The target is SsrA-binding protein from Nostoc sp.

Target sequence: MSDKSESYKVITDNRQARYLYEILETFEAGIQLTGTEVKSIRAGKVNLQDGYALLRDGEIWLINAHISPYNASGQYFNHEPRRTRKLLLHRQEIRKLIGKVEQQGLTLVPLKMYLKRGWVKVSIALGKGKKLHDKRESLKRRQDQRDMQRAMKNY

Starting minibinder sequence: SLDEFFTVNGQKQFAIQLYEAADNEDFRDLALGVMHDDDLAREVGRILRAGDYDALQEVMRRFLLEHGFSEEDAEEIAREYREKAEEYLQ

Predicted structure:
């Protein structure tokens, strides 16, 4: 049997998140799922585009992610497609994320959902808006240019 | 209640608690396996109701081997799950 580290399959990727945010740090989370949700995710019937991560009451939640109902003749119970789902991390990781979001103004962003050795995982990130990052970088470049111009005039 | 603990949902809730407390990634993967596999959760609940910790360890070991873990890792991780379940029920 193969090495446990070799089985990895991305199910869905939130490409818009990487466009909007500078990704500072990533975390791997478990996710609380029903049996019908696991089946739908394995079939690729999940969309993170409208989803976001929320810190609330010391827990991290995946909000508004869409997991399509599982359509099989033997399955009579199904899930609500956009239900709120608990993300699972070690308590130390949750405390770190709370501190960074509250004290540093960072945003918690779901990046992708994937299978790792057959288990559903969610990658989440601490992100900083690129619009704010780009603005600060542009101002720094203008300041550096002005400083250089002043030095050259004194020659 | 103990009866609720032995159900599929009870085993999934126990696995959530174990996931959140654990540092070891491979052990966390086993806990996710219990959360995501109704047949496994049902079998584990039945085994624990019978108090058969040796059977629990063997079921978990086989599950891990089927998911690509080495024999050494599977034995170690399955033993940890058995120990946590035994500790909880004592």
């Amino acid at each position: 049997m193969s090495d446990k580290s070799e089985s990895y399959k991305v199910i869905t990727d939130n490409r818009q998140a990487r466009y909007l945010y500078e990704i500072l740090e990533t975390f791997e989370a478990g996710i609380q799922l029903t049996g019908t949700e696991v089946k739908s995710i394995r079939a690729g019937k999940v969309n993170l585009q409208d989803g976001y991560a929320l810190l609330r009451d010391g827990e991290i939640w995946l909000i508004n992610a869409h997991i399509s109902p599982y359509n099989a003749s033997g399955q009579y119970f199904n899930h609500e497609p956009r239900r709120t789902r608990k993300l699972l991390l070690h308590r130390q990781e949750i405390r770190k994320l709370i501190g960074k979001v509250e004290q540093q103004g960072l945003t918690l962003v779901p990046l992708k959902m994937y299978l790792k050795r057959g288990w559903v995982k969610v990658s989440i990130a601490l992100g900083k808006g690129k619009k704010l990052h780009d603005k600060r970088e542009s101002l720094k470049r203008r300041q550096d240019q002005r400083d250089m111009q002043r030095a050259m005039k004194n020659y | 209640s103990l009866d609720e603990f032995f159900t599929v949902n009870g085993q999934k809730q126990f696995a959530i608690q174990l996931y959140e407390a654990a540092d070891n990634e491979d052990f966390r993967d086993l806990a996710l396996g219990v959360m995501h596999d109704d047949d496994l959760a049902r079998e584990v609940g039945r085994i624990l109701r019978a108090g058969d910790y040796d059977a629990l360890q063997e079921v978990m070991r086989r599950f891990l081997l089927e998911h690509g873990f080495s024999e050494e890792d599977a034995e170690e991780i399955a033993r940890e799950y058995r120990e946590k379940a035994e500790e909880y029920l004592q």

All structures and changes in binding described here are computed predictions, not laboratory measurements.

## Candidate 1: H36Q

The mutation H36Q, in helix 3 of the binder, has a strongly positive predicted effect. Histidine makes a hydrogen bond to the backbone of target I31 and rests against L33, V38 and V120. Glutamine gives up the V38 contact but bonds to the backbones of both I31 and V120. Its flexible side chain ends in an amide that can donate and accept hydrogen bonds at once, which probably suits this patch of main chain.

Elsewhere, binder K12 and D38 gain hydrogen bonds to the backbones of target L33 and G35, respectively, while binder D29 loses its salt bridge to target R117. This candidate becomes the current lead.

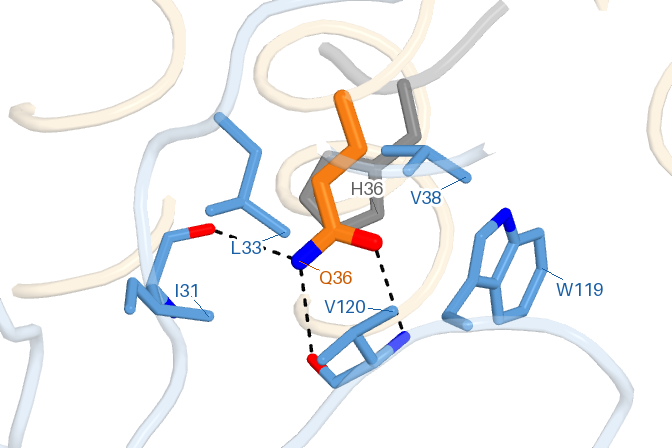
H36Q beside target I31, L33, V38 and V120, with the old side chain in gray, the new one in orange and target residues in blue. Dashes in these pictures mark polar contacts in a single prediction; the text goes by what most predictions agree on, which may be fewer bonds.

## Candidate 2: A22S

With A22S, in a binder loop, the candidate ranks level with the current lead. Alanine and serine both merely graze target H90, and the added hydroxyl finds no partner on the target. Alanine stays.

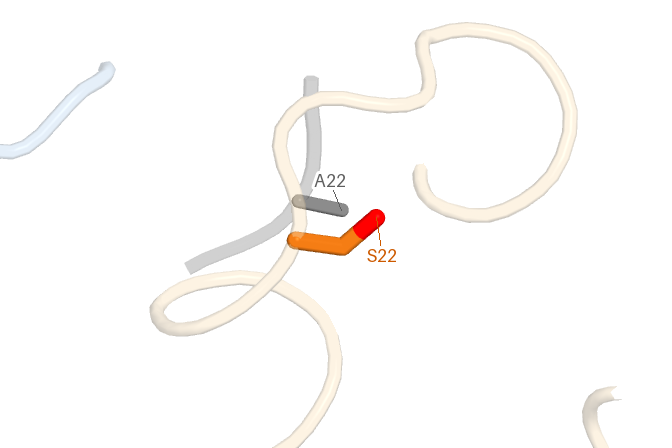
The A22S site, with no target residue near enough to be drawn.

## Candidate 3: Q36E

Q36E replaces the helix 3 amide with a carboxylate, and the modelled interface deteriorates. Glutamate keeps the hydrogen bond to the backbone of target V120 and gains a salt bridge with target R42. However, the bond to target I31 disappears, as does the one from binder K12 to target L33. A charged carboxylate can only accept hydrogen bonds, so the result suggests that glutamine's donor group is worth more here than an added charge pair. Q36 is retained.

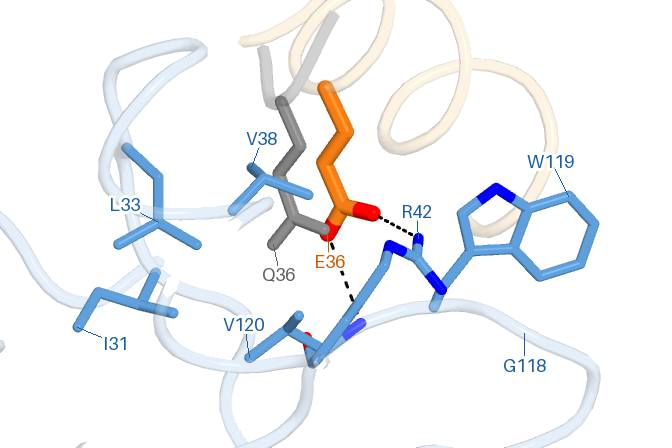
Q36E with target I31, V38, R42, W119 and V120.

## Candidate 4: L30K and G33K

Placing two lysines in helix 3, L30K and G33K, gives a far poorer predicted binder. In the current lead, both positions lie just within reach of target W119. The variant cannot be placed reliably on the target, so its contacts are unknown. Long, positive side chains may crowd W119 or be repelled by target K4 and R117, but neither mutation can be blamed separately. Both are discarded.

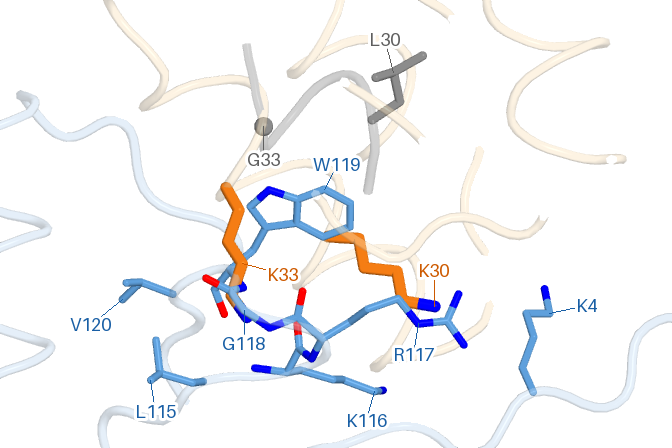
L30K and G33K laid onto the earlier design's pose, near target K4, K116, R117 and W119.

## Candidate 5: Q36I

The Q36I candidate ranks lower than the current lead. Isoleucine touches target V38, but its hydrocarbon side chain cannot replace glutamine's hydrogen bonds to target I31 and V120. The bonds from binder K12 and D38 to the target backbone also vanish. Although hydrophobic side chains surround this site, its polar main chain appears to decide what fits. The lead keeps glutamine.

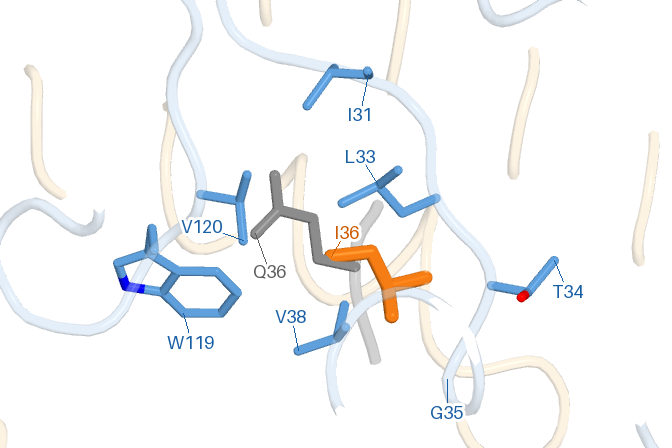
Q36I among target I31, L33, V38 and V120.

## Candidate 6: M35V

When M35V is introduced in helix 3, the modelled interface improves. Valine lies against target Q32 and L88, just as methionine does. Nearby, binder L32 gains contact with target W119, while binder R28 loses contact with target H90. The unchanged partners at position 35 offer no clear explanation, though a compact, less flexible side chain may cover the same patch at a smaller entropic cost. The current lead now carries H36Q and M35V.

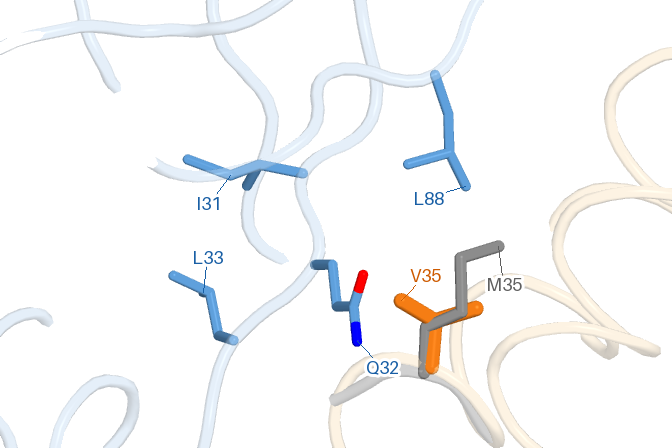
M35V next to target I31, Q32, L33 and L88.

## Candidate 7: F69E

The predicted effect of the loop mutation F69E is neutral. Phenylalanine leans on target R117 and W119, whereas glutamate forms a salt bridge with target K4. The charge pair may roughly compensate for the lost aromatic packing. The mutation is not carried forward.

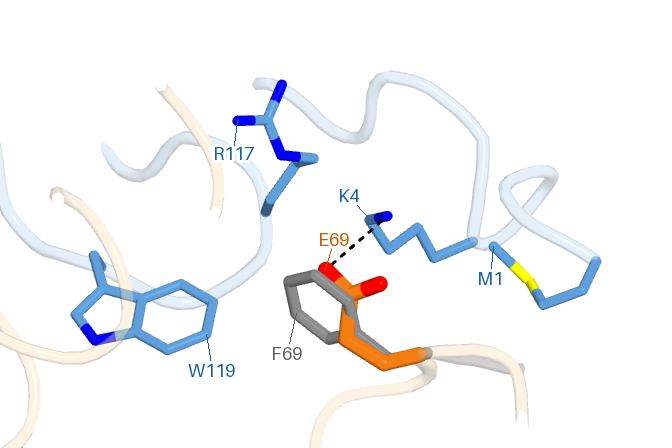
F69E with target M1, K4, R117 and W119.

## Candidate 8: D29E and F69N

Combining D29E in helix 3 with the loop mutation F69N leaves the ranking essentially unchanged. Aspartate pairs with target R117 and K121 and touches W119, while the longer glutamate keeps only the K121 salt bridge. Asparagine gives up phenylalanine's packing and only brushes target K4.

These losses may be offset by a new hydrogen bond from the backbone of binder A22 to target H90, and by contact between binder Q36 and target W119. Neither mutation is adopted.

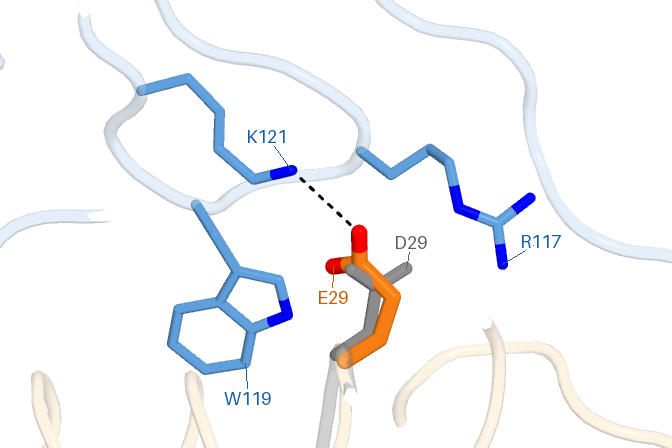
D29E alongside target R117, W119 and K121.

## Candidate 9: Y19F and E20R

Together, Y19F and E20R in helix 2 have a negative predicted effect. Phenylalanine preserves tyrosine's contacts with target L88 and L89. Arginine forms a salt bridge with target E59, but the main-chain hydrogen bond between position 20 and target R91 is lost, and binder V35 no longer meets target L88. This could reflect a shift in how the binder sits, although the roles of the two mutations cannot be separated. The current lead stands.

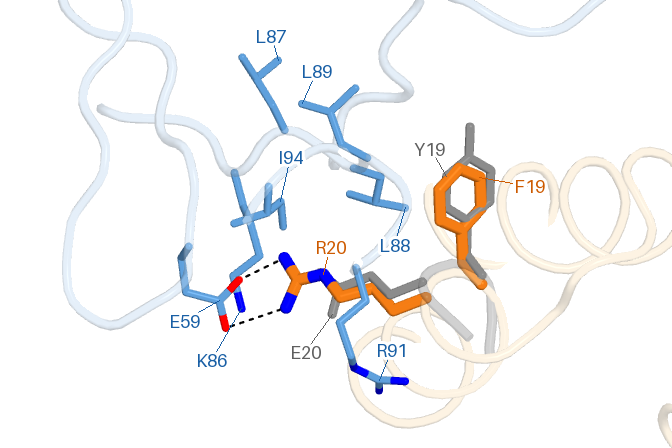
Y19F and E20R near target E59, K86, L88, L89 and R91.

## Candidate 10: Q17K and F63V

The candidate with Q17K in helix 2 and F63V in helix 5 is a better predicted binder. Glutamine 17 has no stable target contact, and lysine only skims target R91. Position 63 stays at the fringe of target W119 with either side chain. Elsewhere, binder H67 gains packing against target G118, and binder L32 loses it against W119.

These contacts do not readily explain the gain. A smaller residue at 63 might let helix 5 settle differently, but neither mutation is tested alone. Both join the current lead.

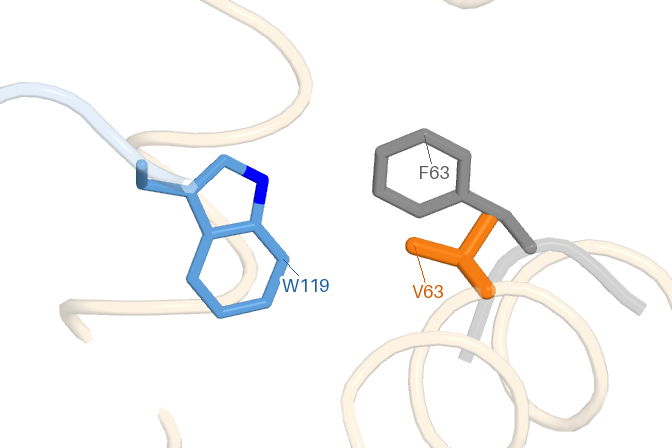
F63V beside target W119.

## Candidate 11: G33N

G33N adds a side chain in helix 3, and the candidate ranks lower. Glycine scarcely meets target W119, whereas asparagine presses against it. Binder R28 regains contact with target H90, but binder H67 loses its packing on target G118. The extra bulk plausibly obstructs close approach around the tryptophan, which would also fit the result for candidate 4. Glycine is kept.

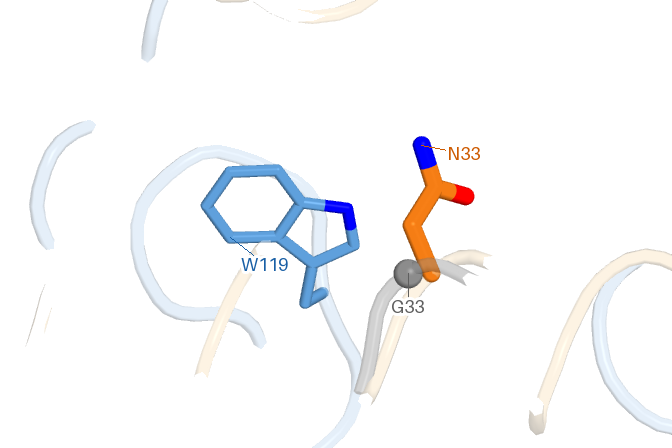
G33N and target W119.

## Candidate 12: D23H and H67D

With D23H in a loop and H67D in helix 5, the modelled interface deteriorates sharply. Binder D23 makes a hydrogen bond to target H90, while its replacement has only a glancing contact with target Q92. Binder H67 fits against target G118 and W119 and forms a hydrogen bond with the tryptophan; aspartate keeps only the W119 packing.

Binder D38 also loses its bond to target G35, and binder F69 its contact with W119. Disrupting two separate patches at once may explain the size of the drop, though each mutation's share is unknown. Both are rejected.

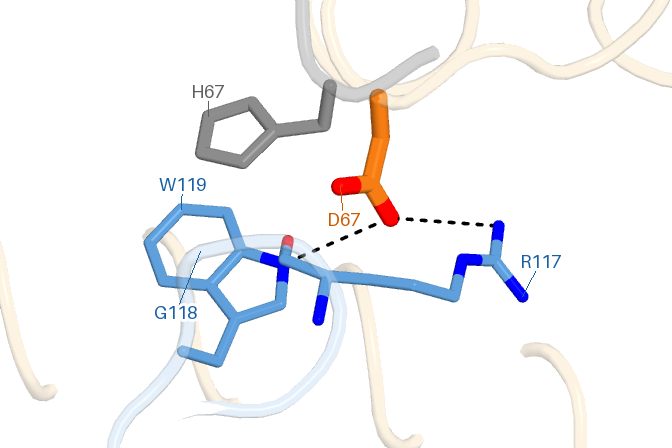
H67D with target R117, G118 and W119.

## Candidate 13: A78V

A78V, in helix 6, makes no appreciable difference to predicted binding. Neither alanine nor valine has a lasting contact with the target, consistent with a position outside the interface. The current lead is unchanged.

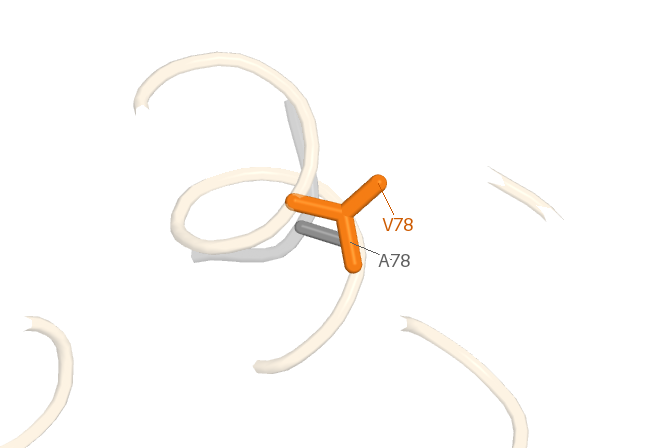
The A78V site, where no target residue lies close enough to be shown.

## Candidate 14: A22S and F69L

Pairing the loop mutations A22S and F69L gives a comparable predicted binder. In the current lead, the backbone of A22 bonds to target H90, and F69 rests on target R117 and W119. Serine retains only a marginal contact with H90, and leucine with R117. The unchanged ranking suggests that the lost interactions contribute little. Neither mutation is kept.

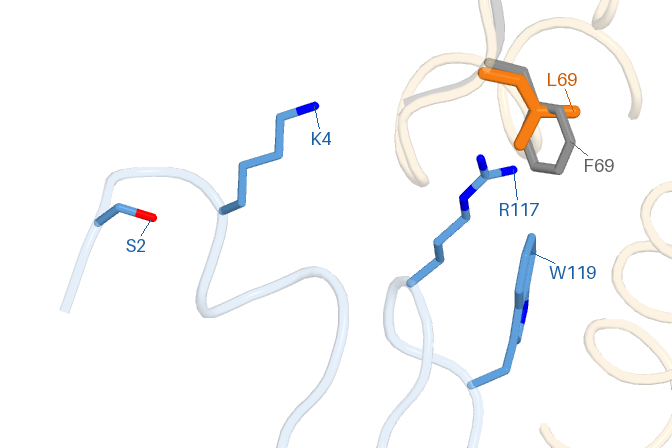
F69L near target S2, K4, R117 and W119.

## Candidate 15: G68E

The loop mutation G68E ranks about even with the current lead. Glycine hardly reaches target K4. Glutamate lies against target S7 and makes hydrogen bonds to its side chain and backbone, while its own backbone bonds to target R117. The new bonds bring no net predicted benefit, perhaps because the target's N-terminal segment is flexible and well solvated. Glycine remains.

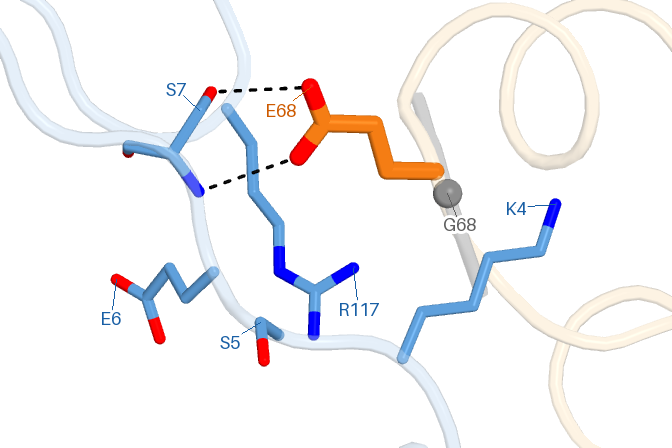
G68E with target K4, S5, E6, S7 and R117.

## The final design

Candidate 10 is the best overall. It carries Q17K, M35V, H36Q and F63V, and ranks far higher than the starting design, with a confidently predicted interface.

Final sequence: SLDEFFTVNGQKQFAIKLYEAADNEDFRDLALGVVQDDDLAREVGRILRAGDYDALQEVMRRVLLEHGFSEEDAEEIAREYREKAEEYLQ

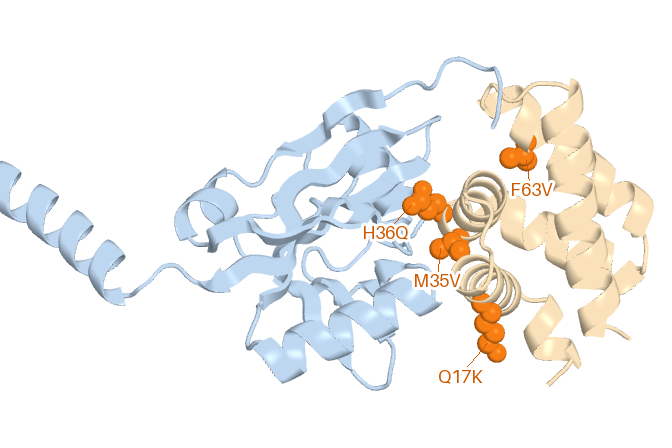
The whole final complex, with the target in pale blue, the binder in pale orange and the side chains that differ from the start as orange spheres.

## What the target wants from a binder

The predictions most clearly favor glutamine at binder position 36, where a neutral amide bridges the backbones of target I31 and V120. Histidine, glutamate and isoleucine all rank lower. Binder K12 and D38 extend this backbone recognition to target L33 and G35. At binder position 35, compact valine is preferred over methionine, and it joins I16 and Y19 in covering target L88.

Around target W119, the favored arrangement has glycine at binder position 33, a histidine at 67 that both packs and forms a hydrogen bond, and an acidic residue at 29 paired with target K121. At the patch formed by target H90 and R91, the predictions support keeping binder E20 and D23. The evidence for Y19, E20, D23, D29 and H67 comes from paired mutations, as does the benefit of K17 with V63.

Binder positions 22, 68, 69 and 78 tolerate the substitutions tried without a predicted gain. The predictions argue against adding bulk at 33, placing lysines at both 30 and 33, or trading hydrogen bonds to the target backbone for new salt bridges.